# A minibinder against a Chlorobiaceae nucleotidyltransferase domain protein

The target was a polymerase beta nucleotidyltransferase domain-containing protein from Chlorobiaceae.

Target sequence: METKQNVDQQVRDVLRAHSGITLAILFGSMADGTAGPESDLDLAVYAGRPITAEEKIQLIEELALQIGRPVDLVDMKTAGLPVMEQIFAKGRRIIGSNSLSAALLTRYQIDRADFLPIRQRVLEERRRRWIGA

Starting binder sequence: SMIELFLEMLKFPKNIKETLIVMDYFTEKLFDALEKGEDKKTILKNAKFLRDEYKEIAGDDETGKILIRYAEDIIKYLESQ

Predicted starting complex, target first:
Amino acid sequence: METKQNVDQQVRDVLRAHSGITLAILFGSMADGTAGPESDLDLAVYAGRPITAEEKIQLIEELALQIGRPVDLVDMKTAGLPVMEQIFAKGRRIIGSNSLSAALLTRYQIDRADFLPIRQRVLEERRRRWIGA
Amino acid sequence: SMIELFLEMLKFPKNIKETLIVMDYFTEKLFDALEKGEDKKTILKNAKFLRDEYKEIAGDDETGKILIRYAEDIIKYLESQ
Repeated sequence: METKQNVDQQVRDVLRAHSGITLAILFGSMADGTAGPESDLDLAVYAGRPITAEEKIQLIEELALQIGRPVDLVDMKTAGLPVMEQIFAKGRRIIGSNSLSAALLTRYQIDRADFLPIRQRVLEERRRRWIGA
Repeated sequence: SMIELFLEMLKFPKNIKETLIVMDYFTEKLFDALEKGEDKKTILKNAKFLRDEYKEIAGDDETGKILIRYAEDIIKYLESQ
């Protein structure tokens, strides 16, 4: 019950004391509506620079206290492609501008592109399946 | 919206290769929308917008021409139903 709109506000309240964080995205089960009583809070944050271990620990502790759940905190500056995929596929933005979010999504798409000809072959197969010859 | 996101994301590519990656991503989103059974009118609007924008930004690039053709094929498919 406290997992509805109040979670988003609770996260914003904590992040207000952390002005270096300019983008935050809630992801995982709490973002997609499948969270249970034991679910972690999965939160991705961006500061324009790598977050120090001390900053990460403090933010985790403050979030866990406010939210009442274990916290899995991801630094978007240093995160790998698999976790970035989860963030952009099903995440809900809590703070941050459209421009910054688009910039990070663009960088992620560029970074994940291995080889355009292979991707074109996949798209051509999808076209044939849904549109035909 | 898809149109707003596309226009915002186009601000960041530094060369034609990166622009083509953004175009490819939005072409994927059109196919995603078709596969999910999203609203036909919305898909058609987005596909026509993307087709026109692709023609403006892709120049003579061969990959760009392919992505334009995919958007055109989606339009023809939806208008034929």

All structures here were predicted, and every effect on binding was computed from them rather than measured.

## The helix 1 edge and the helix 4 face

The first round made p.Phe12His in binder helix 1, where the phenyl ring lay against target Ala102, Ala103 and Thr106. The variant showed greatly reduced predicted binding, so the starting design remained the running best. His12 kept Ala103 and Thr106 and made a backbone hydrogen bond with target Arg107, but it left Ala102 and the pose shifted. In this background, the smaller, more polar ring may have seated the helix less well.

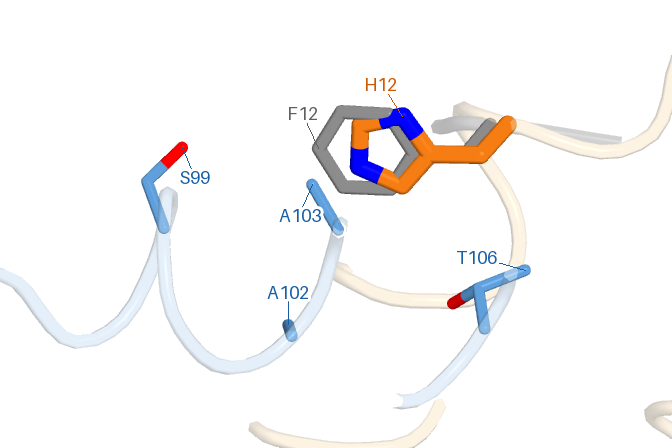
The p.Phe12His site with target Ser99, Ala102, Ala103 and Thr106, showing the old side chain in gray, the new one in orange and target residues in blue. Throughout, dashed lines are the polar contacts of just the one model drawn; the discussion ignores those that don't recur across predictions.

Round two combined p.Pro13Gln + p.Ile74Glu. The loop proline grazed target Thr106, while the isoleucine, on helix 4, rested on target Ile131. The pair sharply lowered predicted affinity and was dropped. The variant could not be placed reliably on the target, leaving no contacts to read. A carboxylate facing Ile131 would be a poor match, though losing the proline could also have loosened the loop.

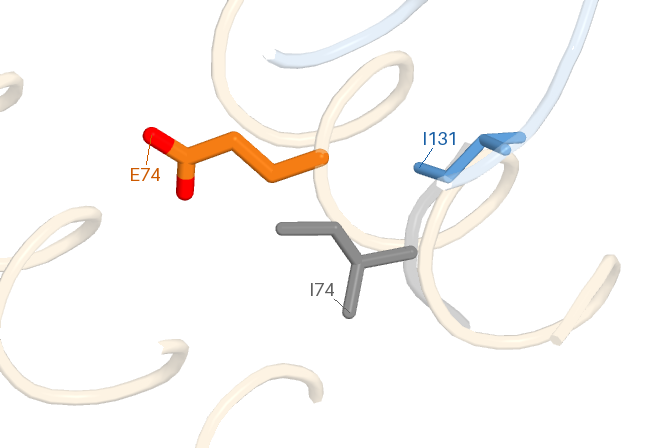
The p.Ile74Glu site beside target Ile131, with the variant laid onto the earlier design's pose.

Next came p.Lys17Gln + p.Tyr70Arg. Binder Lys17, on helix 2, had no consistent partner, whereas Tyr70 on helix 4 lay across target Leu123, Glu124 and Arg127 and hydrogen-bonded to Glu124. The variant behaved in the prediction as a severely compromised binder and was set aside. Its binding mode was uncertain. I suspect the exchange of an aromatic ring for a positive charge beside Arg127, but the two substitutions were not separated.

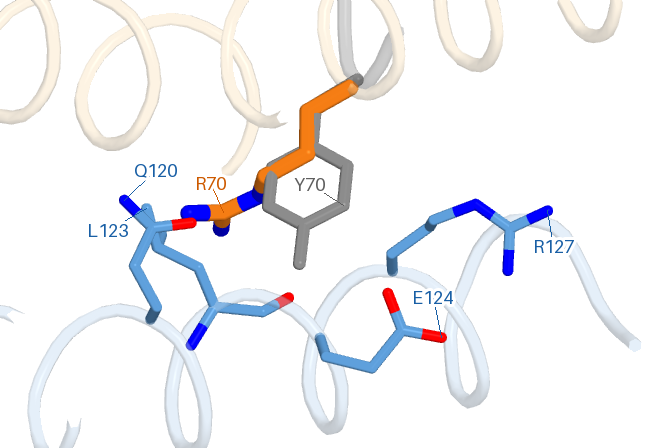
The p.Tyr70Arg site, superposed on the earlier design's pose, with target Gln120, Leu123, Glu124 and Arg127.

## The two ends of the interface and central helix 2

Round four changed both ends with p.Glu8His + p.Glu35Ile. Binder Glu8, on helix 1, hydrogen-bonded to target Ser99 and touched Ala102; Glu35, on helix 2, formed a salt bridge with target Arg126 and a hydrogen bond with Trp130. With both substitutions made, modelled recognition of the target deteriorated badly, and neither was kept. His8 lay against target Asn98, Ser99 and Ala102, Ile35 met Arg126 and Trp130, and binder Tyr77 also reached Trp130. This packing apparently could not replace the polar bonds lost across the two sites.

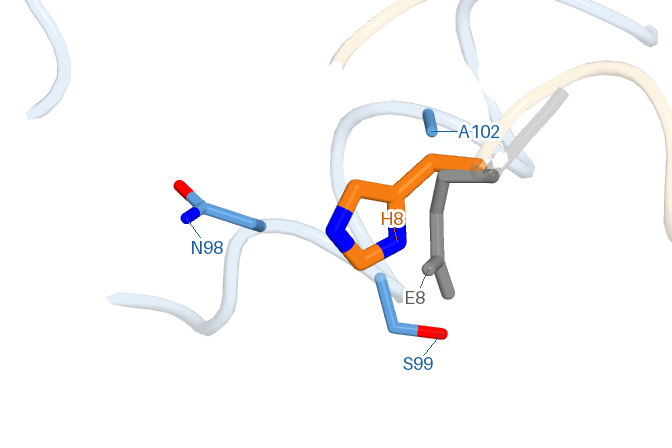
The p.Glu8His site with target Asn98, Ser99 and Ala102.

In round five, p.Ile21Glu + p.Phe31Ile altered two hydrophobic residues of helix 2. Ile21 sat against target Gln109, Ile110 and Ala113, and Phe31 among target Leu123, Arg126, Arg127 and Ile131. The predicted interaction lost much of its strength against the running best, which stayed in place. No dependable pose emerged. Burying a charge at position 21 or removing the broad ring at 31 could each have been responsible.

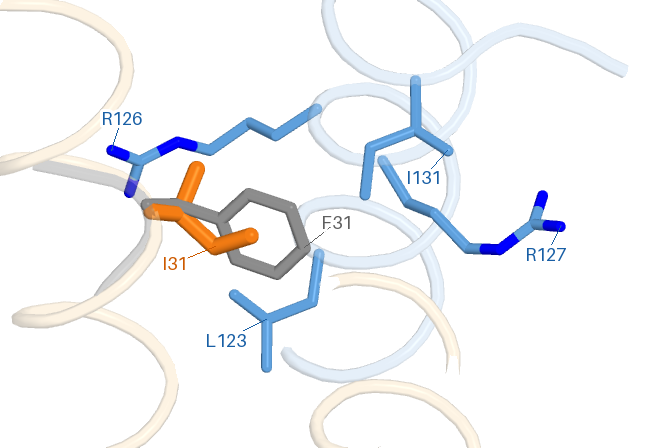
The p.Phe31Ile site, overlaid on the earlier design's pose, with target Leu123, Arg126, Arg127 and Ile131.

Round six made p.Asp24Thr, replacing a helix 2 aspartate that was salt-bridged to target Arg119. Once it was introduced, the design became a tighter binder in the prediction and took over as the running best. Thr24 packed against target Leu116, while binder Glu35 lost its hydrogen bond to target Trp130. Threonine's methyl group probably suited the leucine, and the bridge may have been dispensable because binder Glu28 also paired with Arg119.

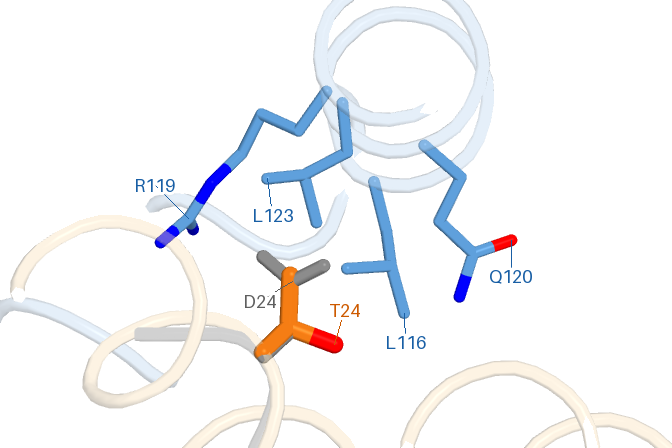
The p.Asp24Thr site with target Leu116, Arg119, Gln120 and Leu123.

On that background came p.Glu28Asp + p.Glu35Val, both in helix 2. Glu28 paired with target Arg119 and leaned on Leu123; Glu35 paired with target Arg126 and leaned on Trp130. The variant showed reduced predicted binding and was not kept. Asp28 bridged both arginines, retained Leu123 and made a backbone hydrogen bond with Arg126, but Val35 only brushed Arg126 and Trp130. The loss at position 35 may have outweighed the new bonds, or the shorter acid may itself have fitted less well.

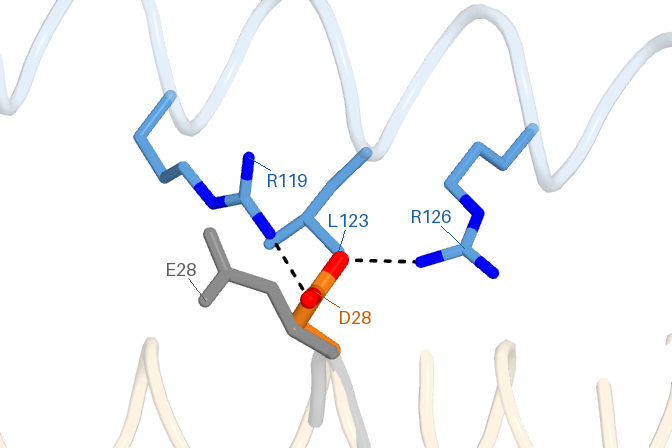
The p.Glu28Asp site with target Arg119, Leu123 and Arg126.

## Around target Thr106

Round eight tried p.Phe12His + p.Leu67Asn. Binder Phe12 still covered target Ala102, Ala103 and Thr106, and Leu67 on helix 4 just reached target Leu123. Together the substitutions raised predicted affinity, and both joined Thr24 in the running best. His12 held Ala103 and Thr106, Asn67 grazed target Gln120, and binder Thr63 gained packing against Gln120. Since histidine alone had fared so poorly in the starting design, its effect seemed to depend on Asn67, Thr24 or both. These modest contact changes did not fully explain the reversal.

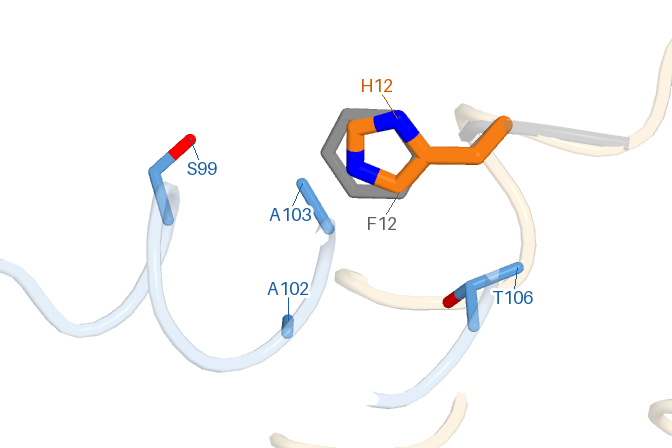
The p.Phe12His site in round eight, with target Ser99, Ala102, Ala103 and Thr106.

The next pair was p.Met9Trp + p.Tyr25Val. Met9 on helix 1 fitted among target Ala102, Leu105 and Thr106, and Tyr25 on helix 2 covered target Leu105 and Gln109. This variant behaved as a far poorer binder in the computation and was discarded. It found no convincing placement on the target. Tryptophan might have crowded the surface around Leu105, while valine might have left part of it uncovered.

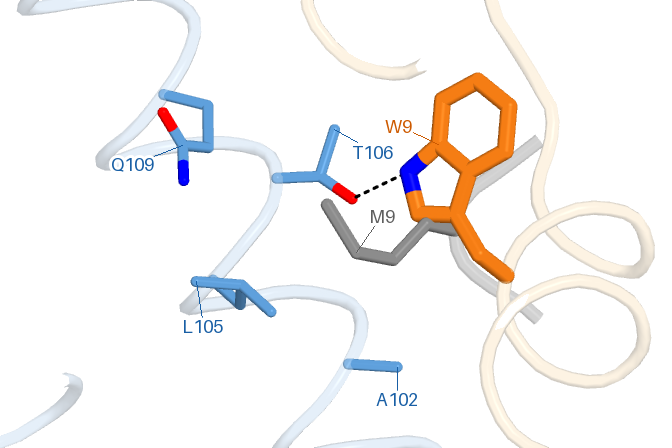
The p.Met9Trp site with target Ala102, Leu105, Thr106 and Gln109.

Round ten, p.Met9Gln + p.Tyr77Met, changed the same methionine along with a helix 4 tyrosine that rested on target Ile131. Predicted recognition deteriorated steeply, and the running best stood. Gln9 still touched target Ala102 and Leu105 and added hydrogen bonds to Thr106 and Gln109, while Met77 kept Ile131. However, binder His12 came away from target Ala103 and Thr106, and binder Glu18 from target Ile110. The new hydrogen bonds may have come at the expense of neighbouring packing, although a cost from Met77 could not be excluded.

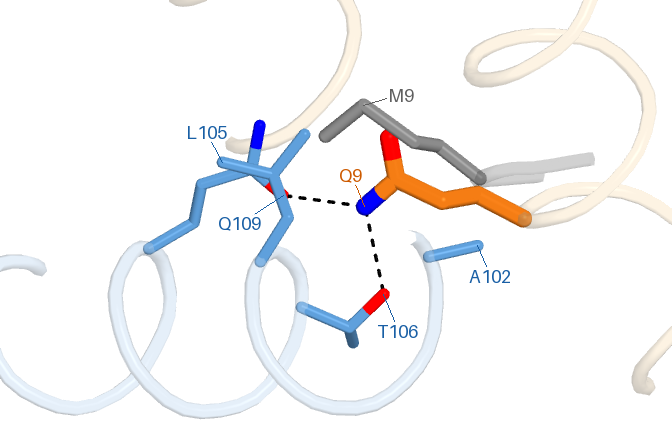
The p.Met9Gln site with target Ala102, Leu105, Thr106 and Gln109.

Round eleven made p.Pro13Leu in the binder loop, where proline lightly touched target Thr106. The modelled interaction lost strength against the running best, so proline stayed. Leu13 merely skimmed target Thr106 and Ile110, and binder Thr24 gained contact with target Arg119. Nothing in those contacts accounted for the loss. Proline's restraint on the backbone may have mattered, which would also fit the result with glutamine in round two.

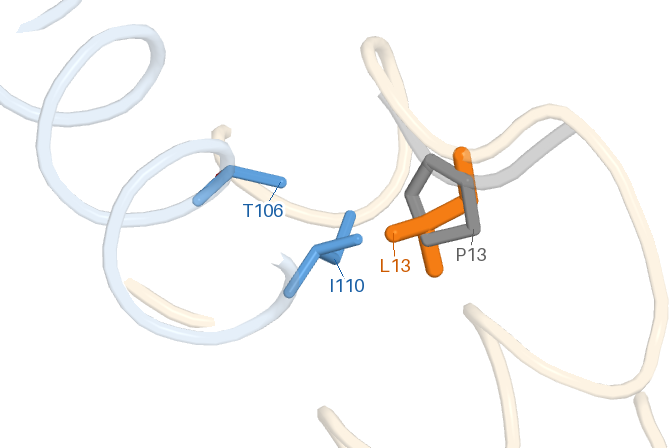
The p.Pro13Leu site with target Thr106 and Ile110.

## Helix 2 along target Gln109 to Trp130

Round twelve shortened two side chains with p.Ile21Val + p.Glu35Asp. Binder Ile21 contacted target Gln109, Ile110 and Ala113, while Glu35 bridged to target Arg126 and lay against Trp130. With these in place, the design became a tighter predicted binder and the new running best. Val21 kept Gln109 and Ala113, and Asp35 kept the salt bridge while restoring a hydrogen bond to Trp130. Binder Leu34 and Tyr77 both closed onto Trp130, although Phe31 left target Ile131. Better enclosure of the tryptophan was a plausible cause, but neither substitution was tested alone.

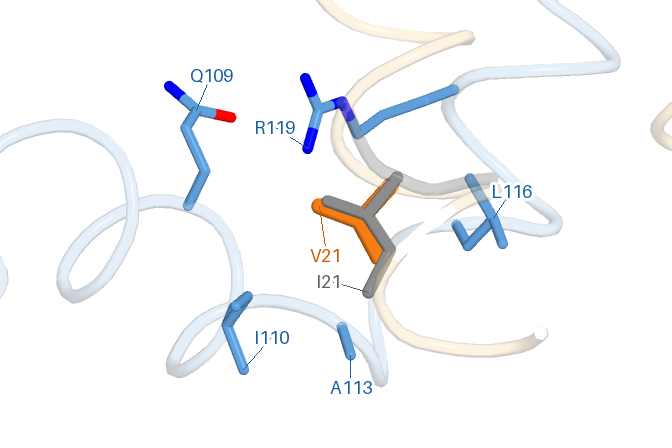
The p.Ile21Val site with target Gln109, Ile110, Ala113, Leu116 and Arg119.

Then p.Glu28Asp was made by itself, at the glutamate that paired with target Arg119 and touched Leu123. The variant showed much weaker predicted binding and was rejected. Asp28 kept Leu123 but gave up Arg119 for a salt bridge and a backbone hydrogen bond with target Arg126. Elsewhere, target Arg107 paired with binder Glu18 but also came near the like-charged binder Lys14; Val21 gained target Ile110, and Asp73 lost target Ile131. Glutamate's extra methylene probably let it reach Arg119 without disturbing the rest of the interface. Consistent with that, both Asp28 variants fell behind, and the loss was milder in the one that retained Arg119.

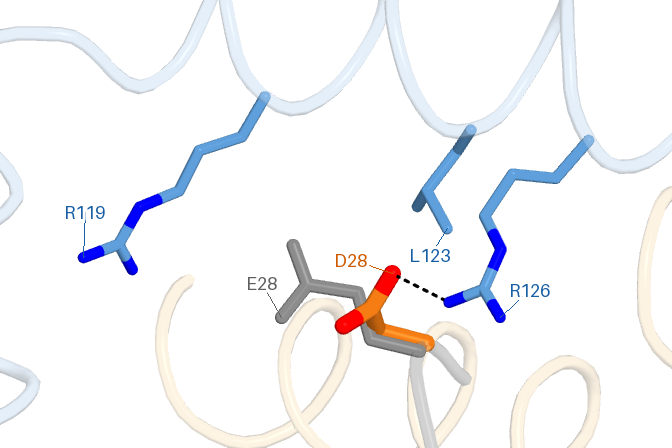
The p.Glu28Asp site in round thirteen, with target Arg119, Leu123 and Arg126.

## The rim of the interface

Round fourteen reversed a helix 1 charge with p.Glu8Lys, where glutamate hydrogen-bonded to target Ser99 and touched Ala102. This left predicted affinity about unchanged, and Glu8 was retained. Lys8 lay against target Asn98 and Ala102 without the hydrogen bond. That bond therefore seemed to count for little, hinting that the loss in round four came from Ile35 or from something particular to histidine.

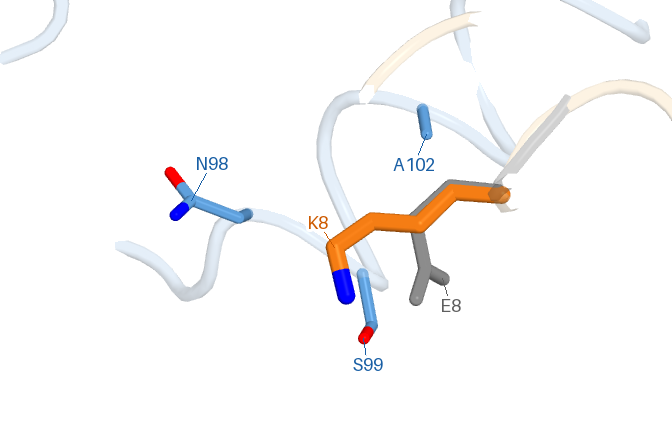
The p.Glu8Lys site with target Asn98, Ser99 and Ala102.

Next, p.Leu20Arg replaced a helix 2 leucine in glancing contact with target Leu116. The variant behaved in the model as roughly equivalent to the running best and was not adopted. Arg20 packed more fully against Leu116, presumably through its aliphatic stem, while binder Thr63 lost target Gln120. The two changes may have cancelled, or both may have been minor.

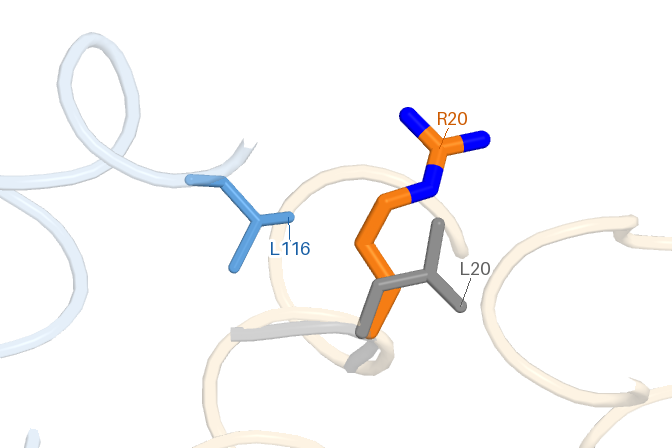
The p.Leu20Arg site beside target Leu116.

Round sixteen put two aromatics on helix 2 with p.Asp32Trp + p.Leu34Tyr. Asp32 formed a salt bridge with target Arg126, and Leu34 lay on target Trp130. Predicted recognition deteriorated, and the pair was dropped. Trp32 and Tyr34 packed against those same partners, but the salt bridge was gone. Binder Phe31 traded Arg126 for Trp130, while Glu8 lost target Ala102 and Thr63 lost target Gln120. Added bulk was probably a poor exchange for the charge pair, though the cost could not be assigned to either position.

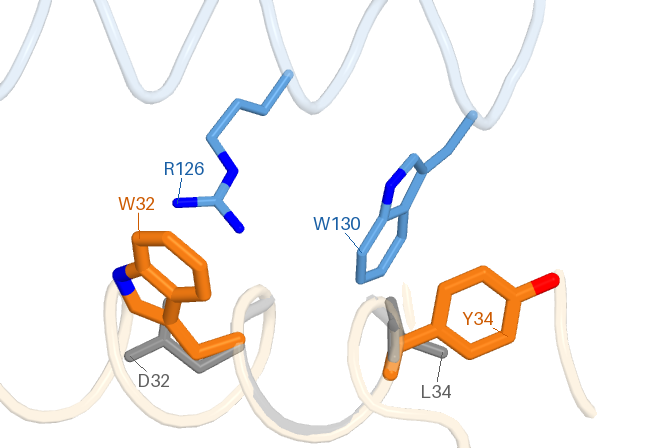
The p.Asp32Trp + p.Leu34Tyr sites with target Arg126 and Trp130.

Round seventeen made p.Arg69Pro in helix 4, where the binder's arginine sat close to the similarly charged target Arg127. The computed interaction kept about the strength of the running best, which was left as it was. Pro69 had no lasting contact with the target. Binder Leu20 gained target Leu116 and Phe31 gained target Trp130, while target Gln120 lost both its packing with Thr63 and a hydrogen bond with Thr24. Any relief of repulsion may have been offset by those losses or by proline's strain on a helix.

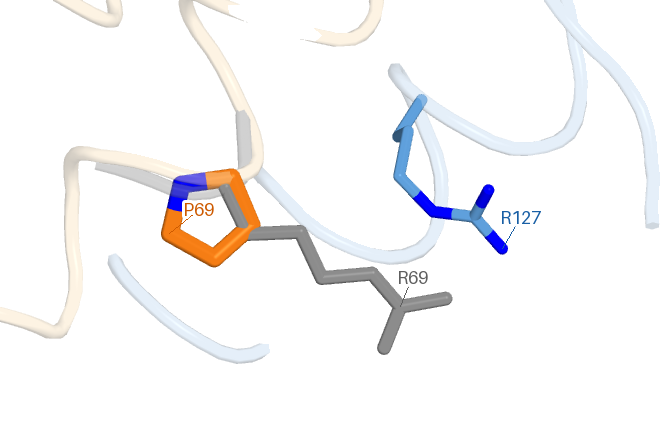
The p.Arg69Pro site beside target Arg127.

## The whole interface

The best design overall came from round twelve and carried p.Phe12His + p.Ile21Val + p.Asp24Thr + p.Glu35Asp + p.Leu67Asn. Its predicted binding was far better than that of the starting design, and its interface was modelled with confidence.

Final binder sequence: SMIELFLEMLKHPKNIKETLVVMTYFTEKLFDALDKGEDKKTILKNAKFLRDEYKEIAGDDETGKINIRYAEDIIKYLESQ

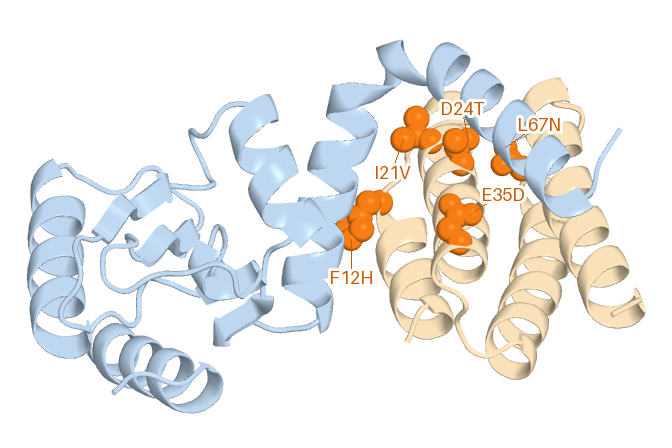
The whole final complex, with the target in pale blue, the binder in pale orange and the side chains that differ from the start as orange spheres.

The predictions favored a binder that laid hydrophobic side chains along the target's helical surface. Met9 and Tyr25 covered target Leu105, a compact aliphatic residue at 21 met target Ala113, the rings of Phe31 and Tyr70 lay over target Leu123 and Arg127, and Leu34 and Tyr77 flanked target Trp130. These positions were only changed in pairs, so their individual importance remained an inference.

Beside that packing, the predictions favored acids of suitable length for the target's arginines: most clearly glutamate at 28 for Arg119, with aspartates at 32 and 35 for Arg126. Position 24 did better with threonine against target Leu116 than with another acid, and proline was preferred at 13. His12 was favored only in the company of Thr24 and Asn67, while Lys8, Arg20 and Pro69 were tolerated without gain.

The models argued against putting charged or polar residues into the hydrophobic contacts, greatly changing the size of those side chains, shortening Glu28, or replacing the acids facing target Arg126 with hydrophobic residues. An added hydrogen bond or salt bridge was no assurance of better predicted binding when established contacts were lost along with it.